The starting design is an antibody Fv modelled against a DUF413 domain-containing protein from Aeromonas, where it sits mainly along a basic helix near the N-terminus.

Target sequence: MDKPLHLVLAHRRELKKVFHADVKLIGFSRKEKEQLEKYGAWMQALASGLLQPYTQEQQRFIDVTKEIEVPISAFETLWVKYVHSVNMHKQSETKKIMGVVSKGILSYEQLQAIVDNFSKFSFSDDEKKKIQDQMKYERELLQLDNTKVRVLSIYRGSVE

Starting design: VH: EVQLVQSGAEVKMPGESLKISCEVSGYNFADLLIGWVRQMPGKGLEWMGIILLDDSETRYSPSFQGQVTISADKSISTAYLQWSSLKASDTAMYYCTRDPAYLISLDDSDPNVTYWGQGTLVTVSS VL: AIQLTQSPSSLSASVGDRVTITCRASQGVYNAIAWYQQKPGKAPKLLIYDASNLYRGVPSRFSGSGFGTDFTLTISSLQPEDFAIYYCQQDYDLPYTFGQGTRVEIK

Computed backbone of the complex, before any changes:
């Protein structure tokens, strides 16, 4: 691979940054936390494509982040572990939200906030539809006056 | 261990050319970025420029652009600092530096430790 | 270019004193500050890299702190061998730059 000076310097600048994990690092050793803090910004820049590789090892790291290669190196394994932790956190939060949505206690505004942040969670297409349908129902209730809302609530309770 | 060994002290007349050297030993591919630093007598440290040994790409501090030439021979892991016509104001100590791990290998090397040569005293007398 | 301003430019201190030297960058450099000690006729010696990491073999009385624009080097109990000139350097962006230096002298 070519090693142009501007690219070497761009990598060096990323290595000067301190990485702040997106999630609490449960199950990480002190060494792993220190390595993420020191190298995480650089690893994230490579994985996201903001930083181009100039070594075979850097390209391999990128291929691992795309699941083209199996993690072998310590940094490849660490980054995969971190990404897995982020994904598990998203899944846990998604499950909590669906539990609350199924209880039918969220307001229109709360449901809108969930929809606006779908990318931060791991909702299935069916789950997204359920949330959007519940939000539509709550919006229809807000648009009715108290008398019409009371009447519709009575009819819906008797049918469902 | 990485070591930078510079060529010996030089005593020159104004108008003469000069090329001083910095050889890197204990070398691996991750350690290919060489810099030069000037220190005039009784003055502070001034960064002059940097060269990537692999392809000899250079960048100069604006203060030194056009005043000196930085070059390299990667086959012997050596960088050079060169003047076509010395001035009395070029009298100074000149240090070379090497920044570790410019190649981002995922090894245990600390990429942020800079190594220094011992310095080359250049004296240009009128 | 990123300017580094050291304070003070010189100081007088006694053996055993706590000494603090500051380095202010004209723009953010994250942790990309190194501290050097230089004695007359000698090459600069690395003390601290990445703002706070003690280089191997450097006495533990030396410490560094800071992030962004404001950095400090601290000598917790000054020793006779610590009378020298101290420089900060940024290596975040080209051209790399040094502070003007701080001379630590015997009181």
């Amino acid at each position: 691979m070519d090693k142009p000076l501007h690219l070497v310097l761009a990598h060096r600048r990323e290595l000067k940054k301190v990485f702040h994990a997106d999630v609490k690092l449960i199950g990480f050793s002190r060494k792993e936390k220190e390595q993420l803090e020191k190298y995480g910004a650089w690893m994230q820049a490579l994985a996201s494509g903001l930083l181009q590789p100039y070594t075979q090892e850097q390209q391999r790291f990128i291929d691992v982040t795309k699941e083209i290669e199996v993690p072998i190196s310590a940094f490849e394994t660490l980054w995969v572990k971190y990404v897995h932790s982020v994904n598990m956190h998203k899944q846990s939060e998604t499950k909590k939200i669906m539990g609350v949505v199924s209880k039918g206690i969220l307001s229109y505004e709360q449901l809108q906030a969930i929809v606006d942040n779908f990318s931060k969670f791991s909702f299935s297409d069916d789950e997204k539809k359920k949330i959007q349908d519940q939000m539509k129902y709550e919006r229809e209730l807000l648009q009715l006056d108290n008398t019409k809302v009371r009447v519709l609530s009575i009819y819906r309770g008797s049918v469902e | 261990e990485v070591q930078l060994v510079q060529s010996g002290a030089e005593v020159k007349m104004p108008g003469e050319s000069l090329k001083i050297s910095c050889e890197v030993s204990g070398y691996n591919f991750a350690d290919l970025l060489i810099g030069w630093v000037r220190q005039m007598p009784g003055k502070g440290l001034e960064w002059m420029g940097i060269i990537l040994l692999d392809d000899s790409e250079t960048r100069y501090s604006p203060s030194f652009q056009g005043q000196v030439t930085i070059s390299a021979d990667k086959s012997i892991s050596t960088a050079y600092l060169q003047w076509s016509s010395l001035k009395a104001s070029d009298t100074a100590m000149y240090y070379c530096t090497r920044d570790p791990a410019y190649l981002i290998s995922l090894d245990d090397s600390d990429p942020n430790v800079t190594y220094w040569g011992q310095g080359t005293l250049v004296t240009v007398s009128s | 270019a990123i300017q580094l301003t050291q304070s003070p430019s010189s100081l007088s201190a006694s053996v055993g004193d706590r000494v603090t030297i500051t380095c202010r960058a004209s723009q953010g450099v994250y942790n990309a500050i190194a501290w050097y000690q230089q004695k007359p006729g000698k090459a600069p010696k690395l003390l601290i890299y990445d703002a706070s990491n003690l280089y191997r073999g450097v006495p533990s009385r030396f410490s560094g702190s800071g992030f962004g624009t404001d950095f400090t080097l601290t000598i917790s109990s000054l020793q006779p061998e610590d009378f020298a000139i101290y420089y900060c350097q940024q290596d975040y962006d080209l051209p790399y730059t040094f502070g003007q230096g701080t001379r630590v002298e015997i009181k």

Every structure here, and every verdict on binding, is computed rather than measured. Numbering is sequential along each chain; binder residues are marked VH or VL, and unmarked residues are the target's.

VH Asp99 and VL Asp50, Asp91 and Asp93 form salt bridges with the target's Arg12, Arg13 and Lys16. CDR-H2 covers Lys3 and Leu5, while CDR-H3 reaches across to Trp42 and Phe75. Each mutant is made from and compared with the incumbent, the best design so far.

VH I104R replaces an isoleucine lying against Trp42 and Gln58. The mutant scores below the starting design and cannot be placed reliably on the target. A long, charged side chain may be a poor match for this partly aromatic surface.

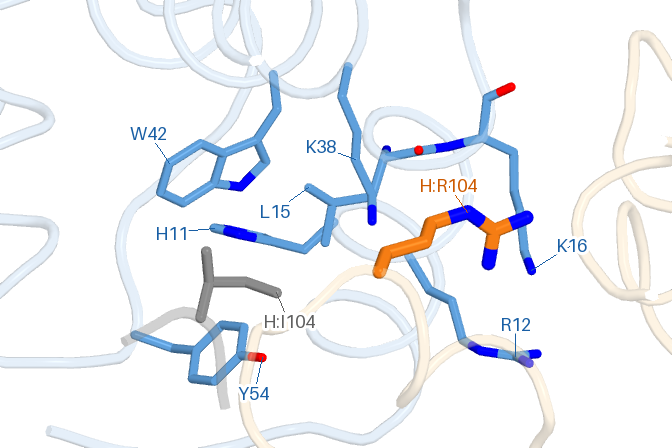
VH I104R is overlaid on the earlier pose, with the old side chain gray, the new one orange and target residues, including Arg12, Trp42 and Tyr54, blue. These views use one predicted model apiece and draw its polar contacts as dashes; the text follows the consensus of the predictions, so the two can differ.

VH L106Y, VL Y30G and VL Y92D change residues that touch Phe75, Lys17 and Arg13, respectively. Together they score below the incumbent. No dependable pose emerges; losing both tyrosine contacts could be costly, but the substitutions cannot be judged separately.

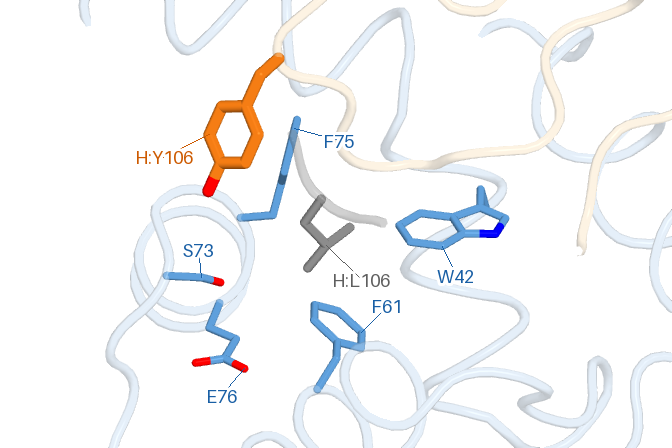
VH L106Y is overlaid on the earlier pose near target Trp42, Phe61 and Phe75.

VH L103P alters a CDR-H3 leucine that only grazes Tyr54, Thr55 and Gln58. This mutant scores far above the incumbent and replaces it. The proline nestles among Leu15, Tyr39, Trp42 and Phe75, while VH Tyr102 gains contact with Tyr54, VH Leu106 with Leu78 and VH Pro111 with Lys38. Its compact ring probably both fits the hydrophobic pocket and holds the loop in a useful shape.

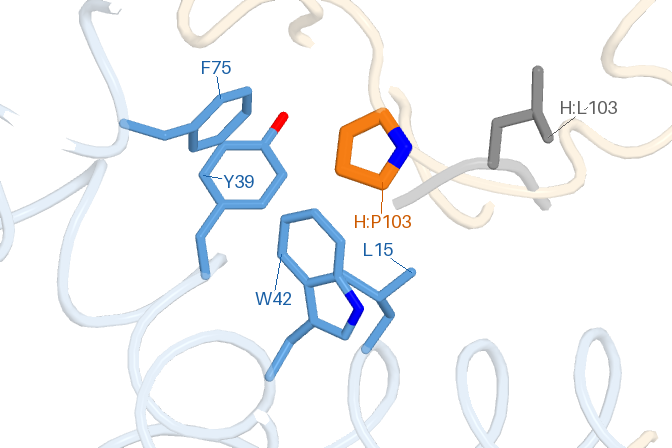
VH L103P is shown among target Leu15, Tyr39, Trp42 and Phe75, with the old binder overlaid on the new pose.

VL A32Q lengthens a side chain resting on Lys16. It scores level with the incumbent and is not kept. Glutamine preserves the contact and VL Tyr92 adds a backbone hydrogen bond to Arg13, so there seems to be room here but little to gain.

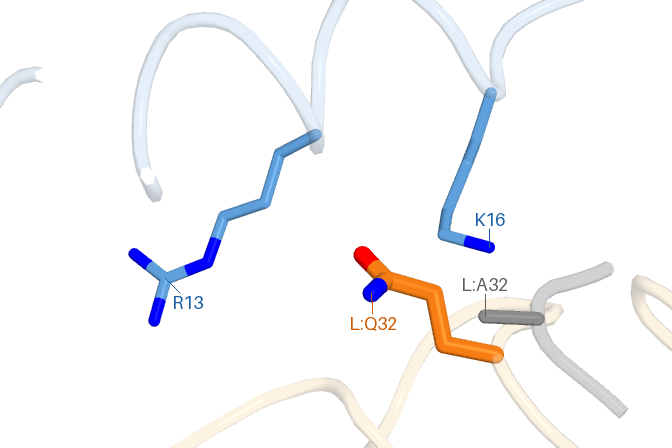
VL A32Q is shown beside target Arg13 and Lys16.

VH E57Y removes a glutamate that lies against Leu5 and hydrogen-bonds to its backbone. The result scores below the incumbent. Tyrosine instead bonds to Asp2 and touches Lys3 and Pro4, and VH Asp55 meets Lys3, but these gains apparently do not repay the lost hold on Leu5.

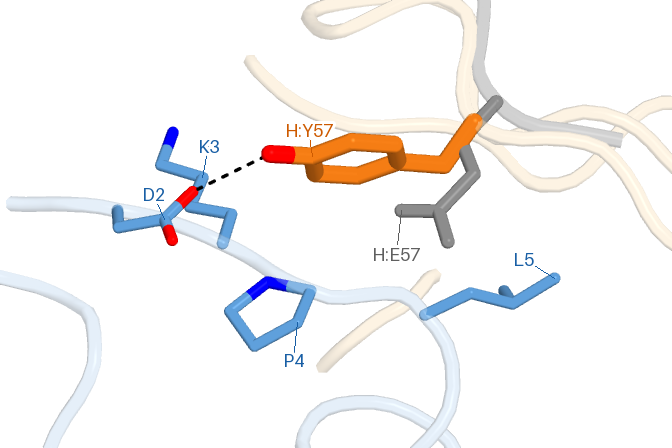
VH E57Y is shown with target Asp2, Lys3, Pro4 and Leu5.

Another mutant pairs VH E57Y, at that same Leu5 contact, with VH S105T, where serine skims Tyr39 and Phe75. It scores below the incumbent. Threonine remains as peripheral as serine, and tyrosine touches Pro4 and Leu5 without the backbone hydrogen bond, whose absence is the likelier cause.

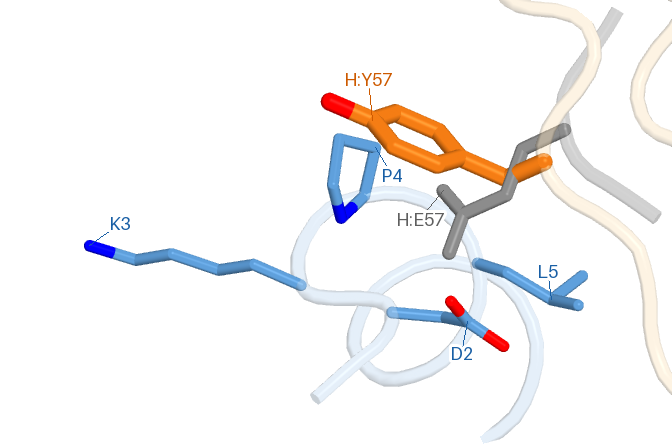
VH E57Y in the double mutant appears beside target Asp2 through Leu5.

VH L33Q swaps a CDR-H1 leucine packed against Val8 and Arg12 for a polar residue of similar size. The mutant scores far below the incumbent, and its pose is uncertain. Leucine probably supplies a nonpolar seat for the helix, where an amide would be costly to bury.

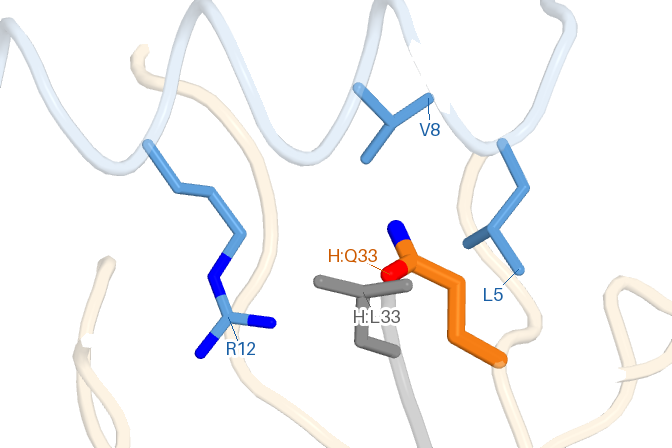
VH L33Q is shown with target Leu5, Val8 and Arg12.

VH L106R puts a charge where leucine contacts Gln35, Tyr39, Ala74, Phe75 and Leu78. It scores about even with the incumbent, which stays. Arginine finds no stable partner, VH Pro103 loses Tyr39 and Phe75, and VH Asp107 loses its salt bridge to Lys31. Other contacts may compensate, as VH Ile104 meets Trp42 and Phe75 and VH Asp110 pairs with Lys38.

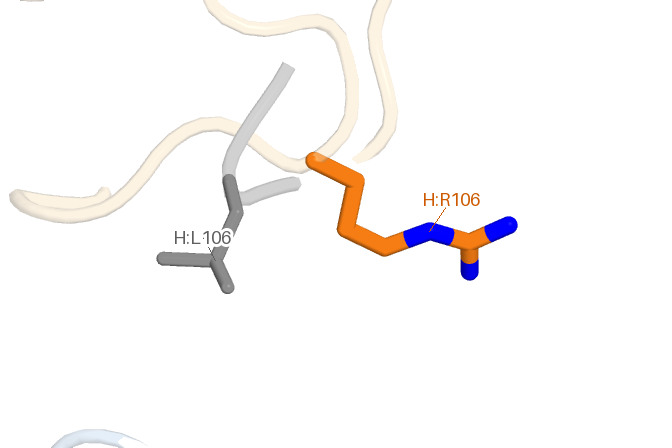
VH L106R is shown with the old binder overlaid on the new pose and no target residue near enough to draw.

VH P100Q changes a proline whose backbone hydrogen-bonds to Arg12. Mutant and incumbent score alike, and proline is retained. Glutamine makes the same bond, as might be expected of a main-chain contact, and VL Tyr92 gains a backbone bond to Arg13.

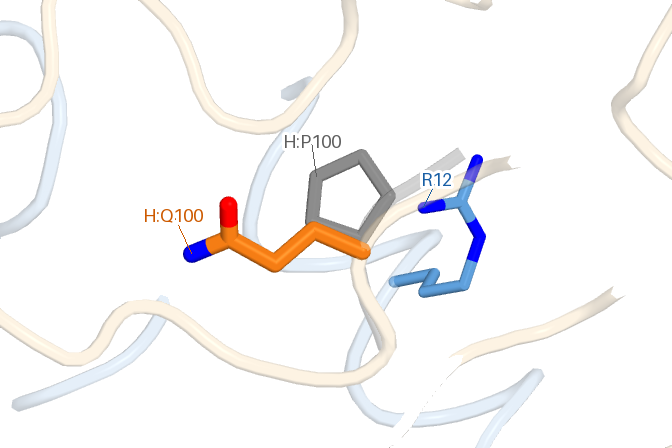
VH P100Q is shown next to target Arg12.

VH D99E extends an aspartate that both packs and forms a salt bridge with Arg12, while VH S105D adds charge at the fringe of Tyr39 and Phe75. The pair scores below the incumbent. Glutamate keeps the bridge but loses the packing, and the new aspartate hardly engages. Either the longer reach or an acid beside aromatic rings could be responsible.

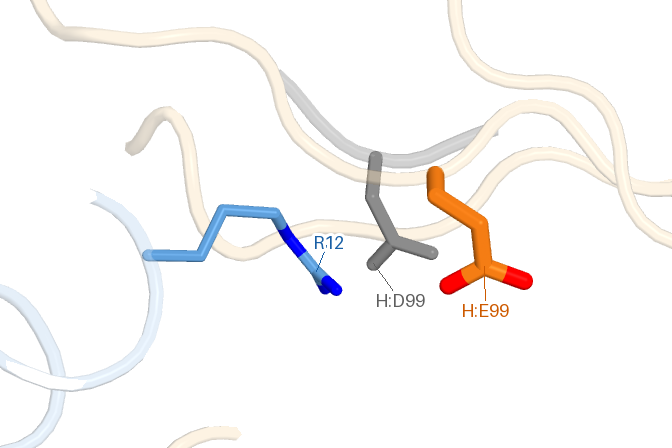
VH D99E is shown with target Arg12.

VH D55W and E57F replace an aspartate that brushes Lys3 and the glutamate holding Leu5. This mutant scores below the incumbent. Both rings settle on Pro4, and the Leu5 contacts disappear. Every aromatic tried at VH position 57 forfeits the backbone hydrogen bond, suggesting a shared cause.

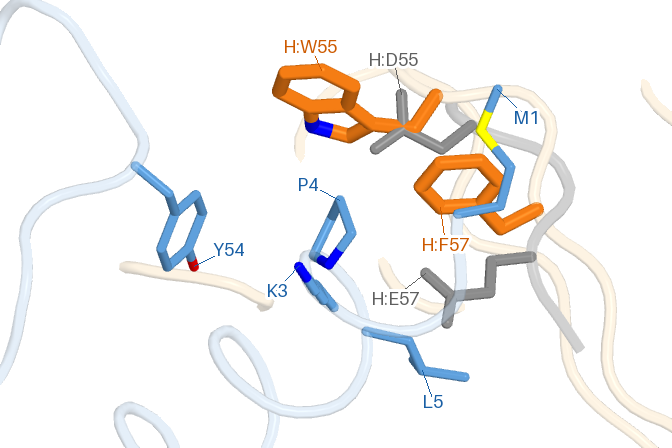
VH D55W and E57F are shown near target Lys3, Pro4, Leu5 and Tyr54.

VH P111V changes a proline resting on Lys38, and VL N31Q lengthens an asparagine that scarcely reaches Lys16 and Val18. The mutant scores above the incumbent, and both substitutions carry forward. Valine lies against Tyr39; glutamine bonds to the Lys16 backbone and touches Lys17 and Val18. Either the new nonpolar contact or the added reach may account for the gain.

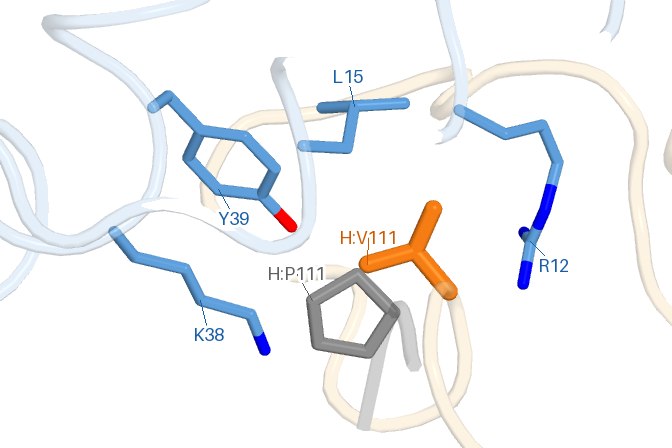
VH P111V is shown with target Arg12, Leu15, Lys38 and Tyr39.

VH L53V, VH D55N and VL Y30E alter a leucine with no lasting target contact, an aspartate now against Lys3 and a tyrosine against Lys17. Scoring above the incumbent, this mutant takes its place. Asparagine bonds to the Lys3 backbone, valine stays uninvolved and glutamate only brushes Lys17. VH Asp54 gains packing with Lys3 and VL Asp91 a salt bridge to Arg12, while VH Asp108 loses a backbone bond to Lys38 and VH Asn112 its packing with Lys16. A better grip on Lys3 is a plausible reason, though no substitution is tested alone.

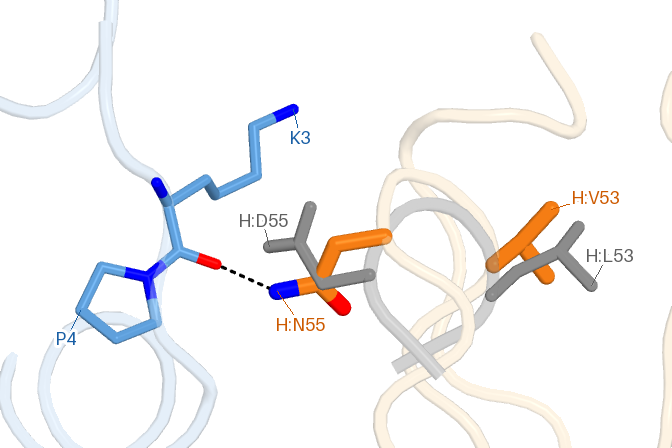
VH D55N and L53V are shown with target Lys3 and Pro4.

VH V111I enlarges the valine on Tyr39, and VL D93T removes an acid paired with Arg13. The mutant scores level with the incumbent and is set aside. Isoleucine keeps Tyr39, threonine hardly meets Arg13, and VL Asp91 loses its bridge to Arg12. Those salt bridges appear dispensable in this setting.

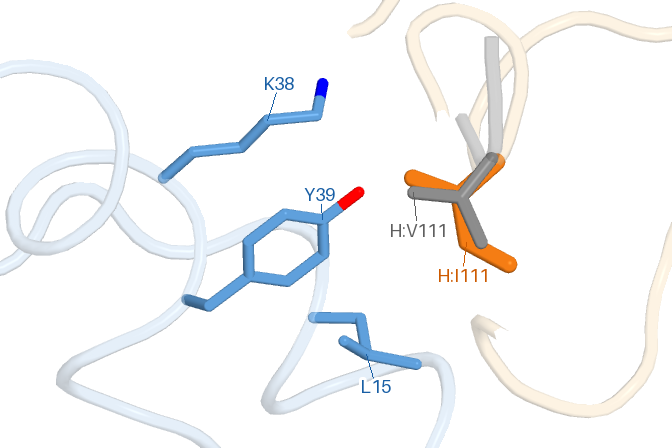
VH V111I is shown among target Leu15, Lys38 and Tyr39.

VH Y102H, L106M and D107T come together. The tyrosine touches Tyr54 and Thr55; the leucine touches Gln35, Ala74, Phe75 and Leu78; the aspartate bridges to Lys31 and bonds to Gln35. The mutant scores on a par with the incumbent, which remains. Histidine and methionine keep the old contacts, adding a hydrogen bond to Tyr54 and packing with Tyr39, respectively. These gains may offset threonine's lack of a partner and the lost contacts between VL Asp50 and Lys16.

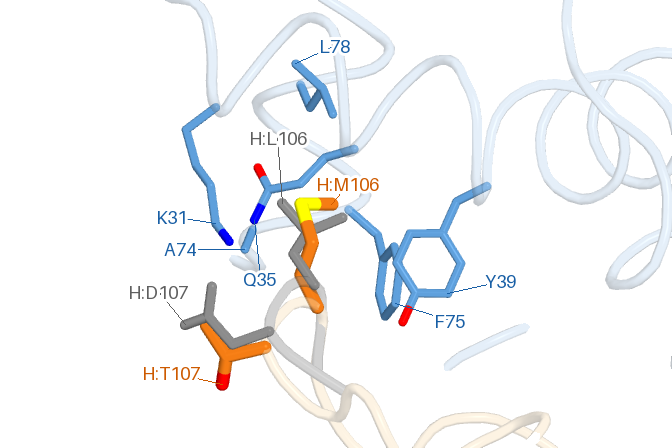
VH L106M and D107T are shown with target Lys31, Gln35, Tyr39, Phe75 and Leu78.

VH D107G removes the side chain holding Lys31 and Gln35, while VL A32V enlarges the alanine on Lys16. The combination scores below the incumbent. Glycine makes no lasting contact and valine only skims Lys16. VH Asp31, Leu52 and Asp54 lose contacts with target Lys3, although VH Leu33 and VH Tyr102 gain packing. Since other substitutions at both sites are tolerated, glycine's flexibility or valine's branching may be to blame.

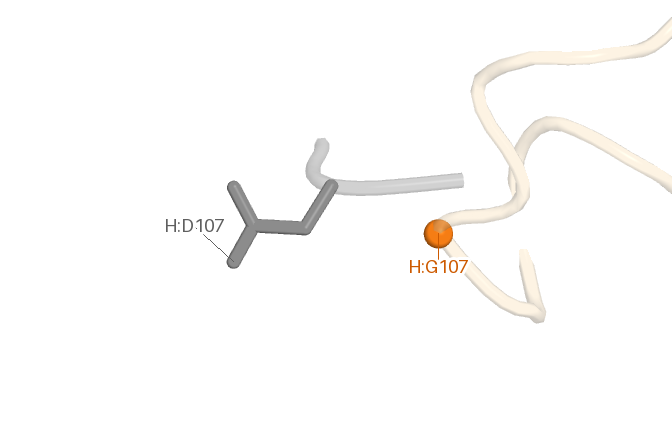
VH D107G is shown with the old binder overlaid on the new pose and no target residue within drawing range.

VH L106I changes the leucine on the Phe75 patch, while VH N112F and VL Q31N replace residues bonded to the backbones of Leu15 and Lys16, respectively. The mutant scores about the same as the incumbent and is not adopted. Isoleucine keeps the patch and adds Tyr39, phenylalanine lies against Leu15 and Tyr39, and asparagine retains only the backbone bond. The new packing may balance the losses, which include VH Val111 on Tyr39 and the VL Asp91 bridge to Arg12.

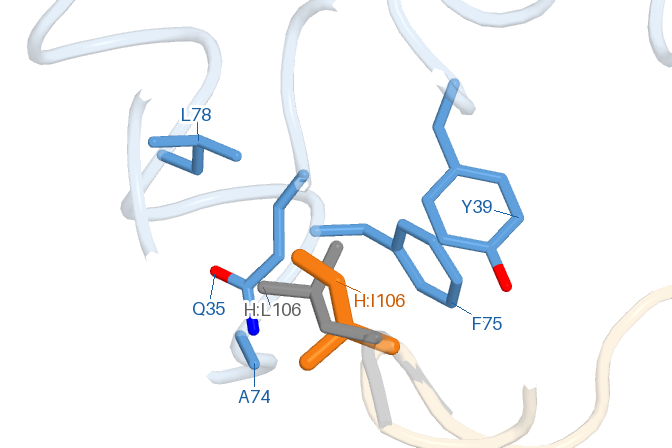
VH L106I is shown with target Gln35, Tyr39, Ala74, Phe75 and Leu78.

The best design of the series carries VH L53V, D55N, L103P and P111V with VL Y30E and N31Q. It scores far above the start, and its interface is predicted with confidence.

Final design: VH: EVQLVQSGAEVKMPGESLKISCEVSGYNFADLLIGWVRQMPGKGLEWMGIILVDNSETRYSPSFQGQVTISADKSISTAYLQWSSLKASDTAMYYCTRDPAYPISLDDSDVNVTYWGQGTLVTVSS VL: AIQLTQSPSSLSASVGDRVTITCRASQGVEQAIAWYQQKPGKAPKLLIYDASNLYRGVPSRFSGSGFGTDFTLTISSLQPEDFAIYYCQQDYDLPYTFGQGTRVEIK

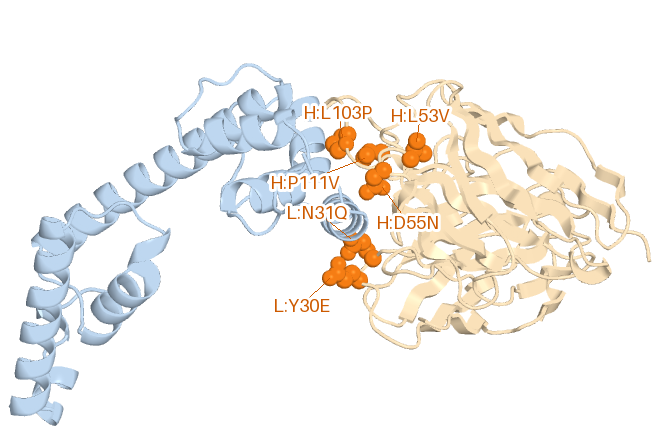
The whole final complex shows the target in pale blue, the binder in pale orange and side chains that differ from the start as orange spheres.

For this target, the predictions favor a compact, rigid proline at VH 103, in the pocket of Leu15, Tyr39, Trp42 and Phe75, and a nonpolar leucine at VH 33 against Arg12. These positions show the largest effects of single substitutions. Around them, the favored design meets Arg12 and Lys16 with aspartates at VH 99, VL 50 and VL 91, and holds the Leu5 backbone with VH Glu57. Further backbone bonds from VH Asn55 and VL Gln31, and a branched nonpolar residue at VH 111 against Tyr39, are favored too, though only on evidence from combined substitutions.

VH 100 tolerates glutamine, and VH 106 several different side chains. The predictions argue against glutamine at VH 33, aromatics at VH 57 and, in the starting loop, arginine at VH 104. They also disfavor VH D99E with S105D, VH D107G with VL A32V, and VH L106Y with VL Y30G and Y92D.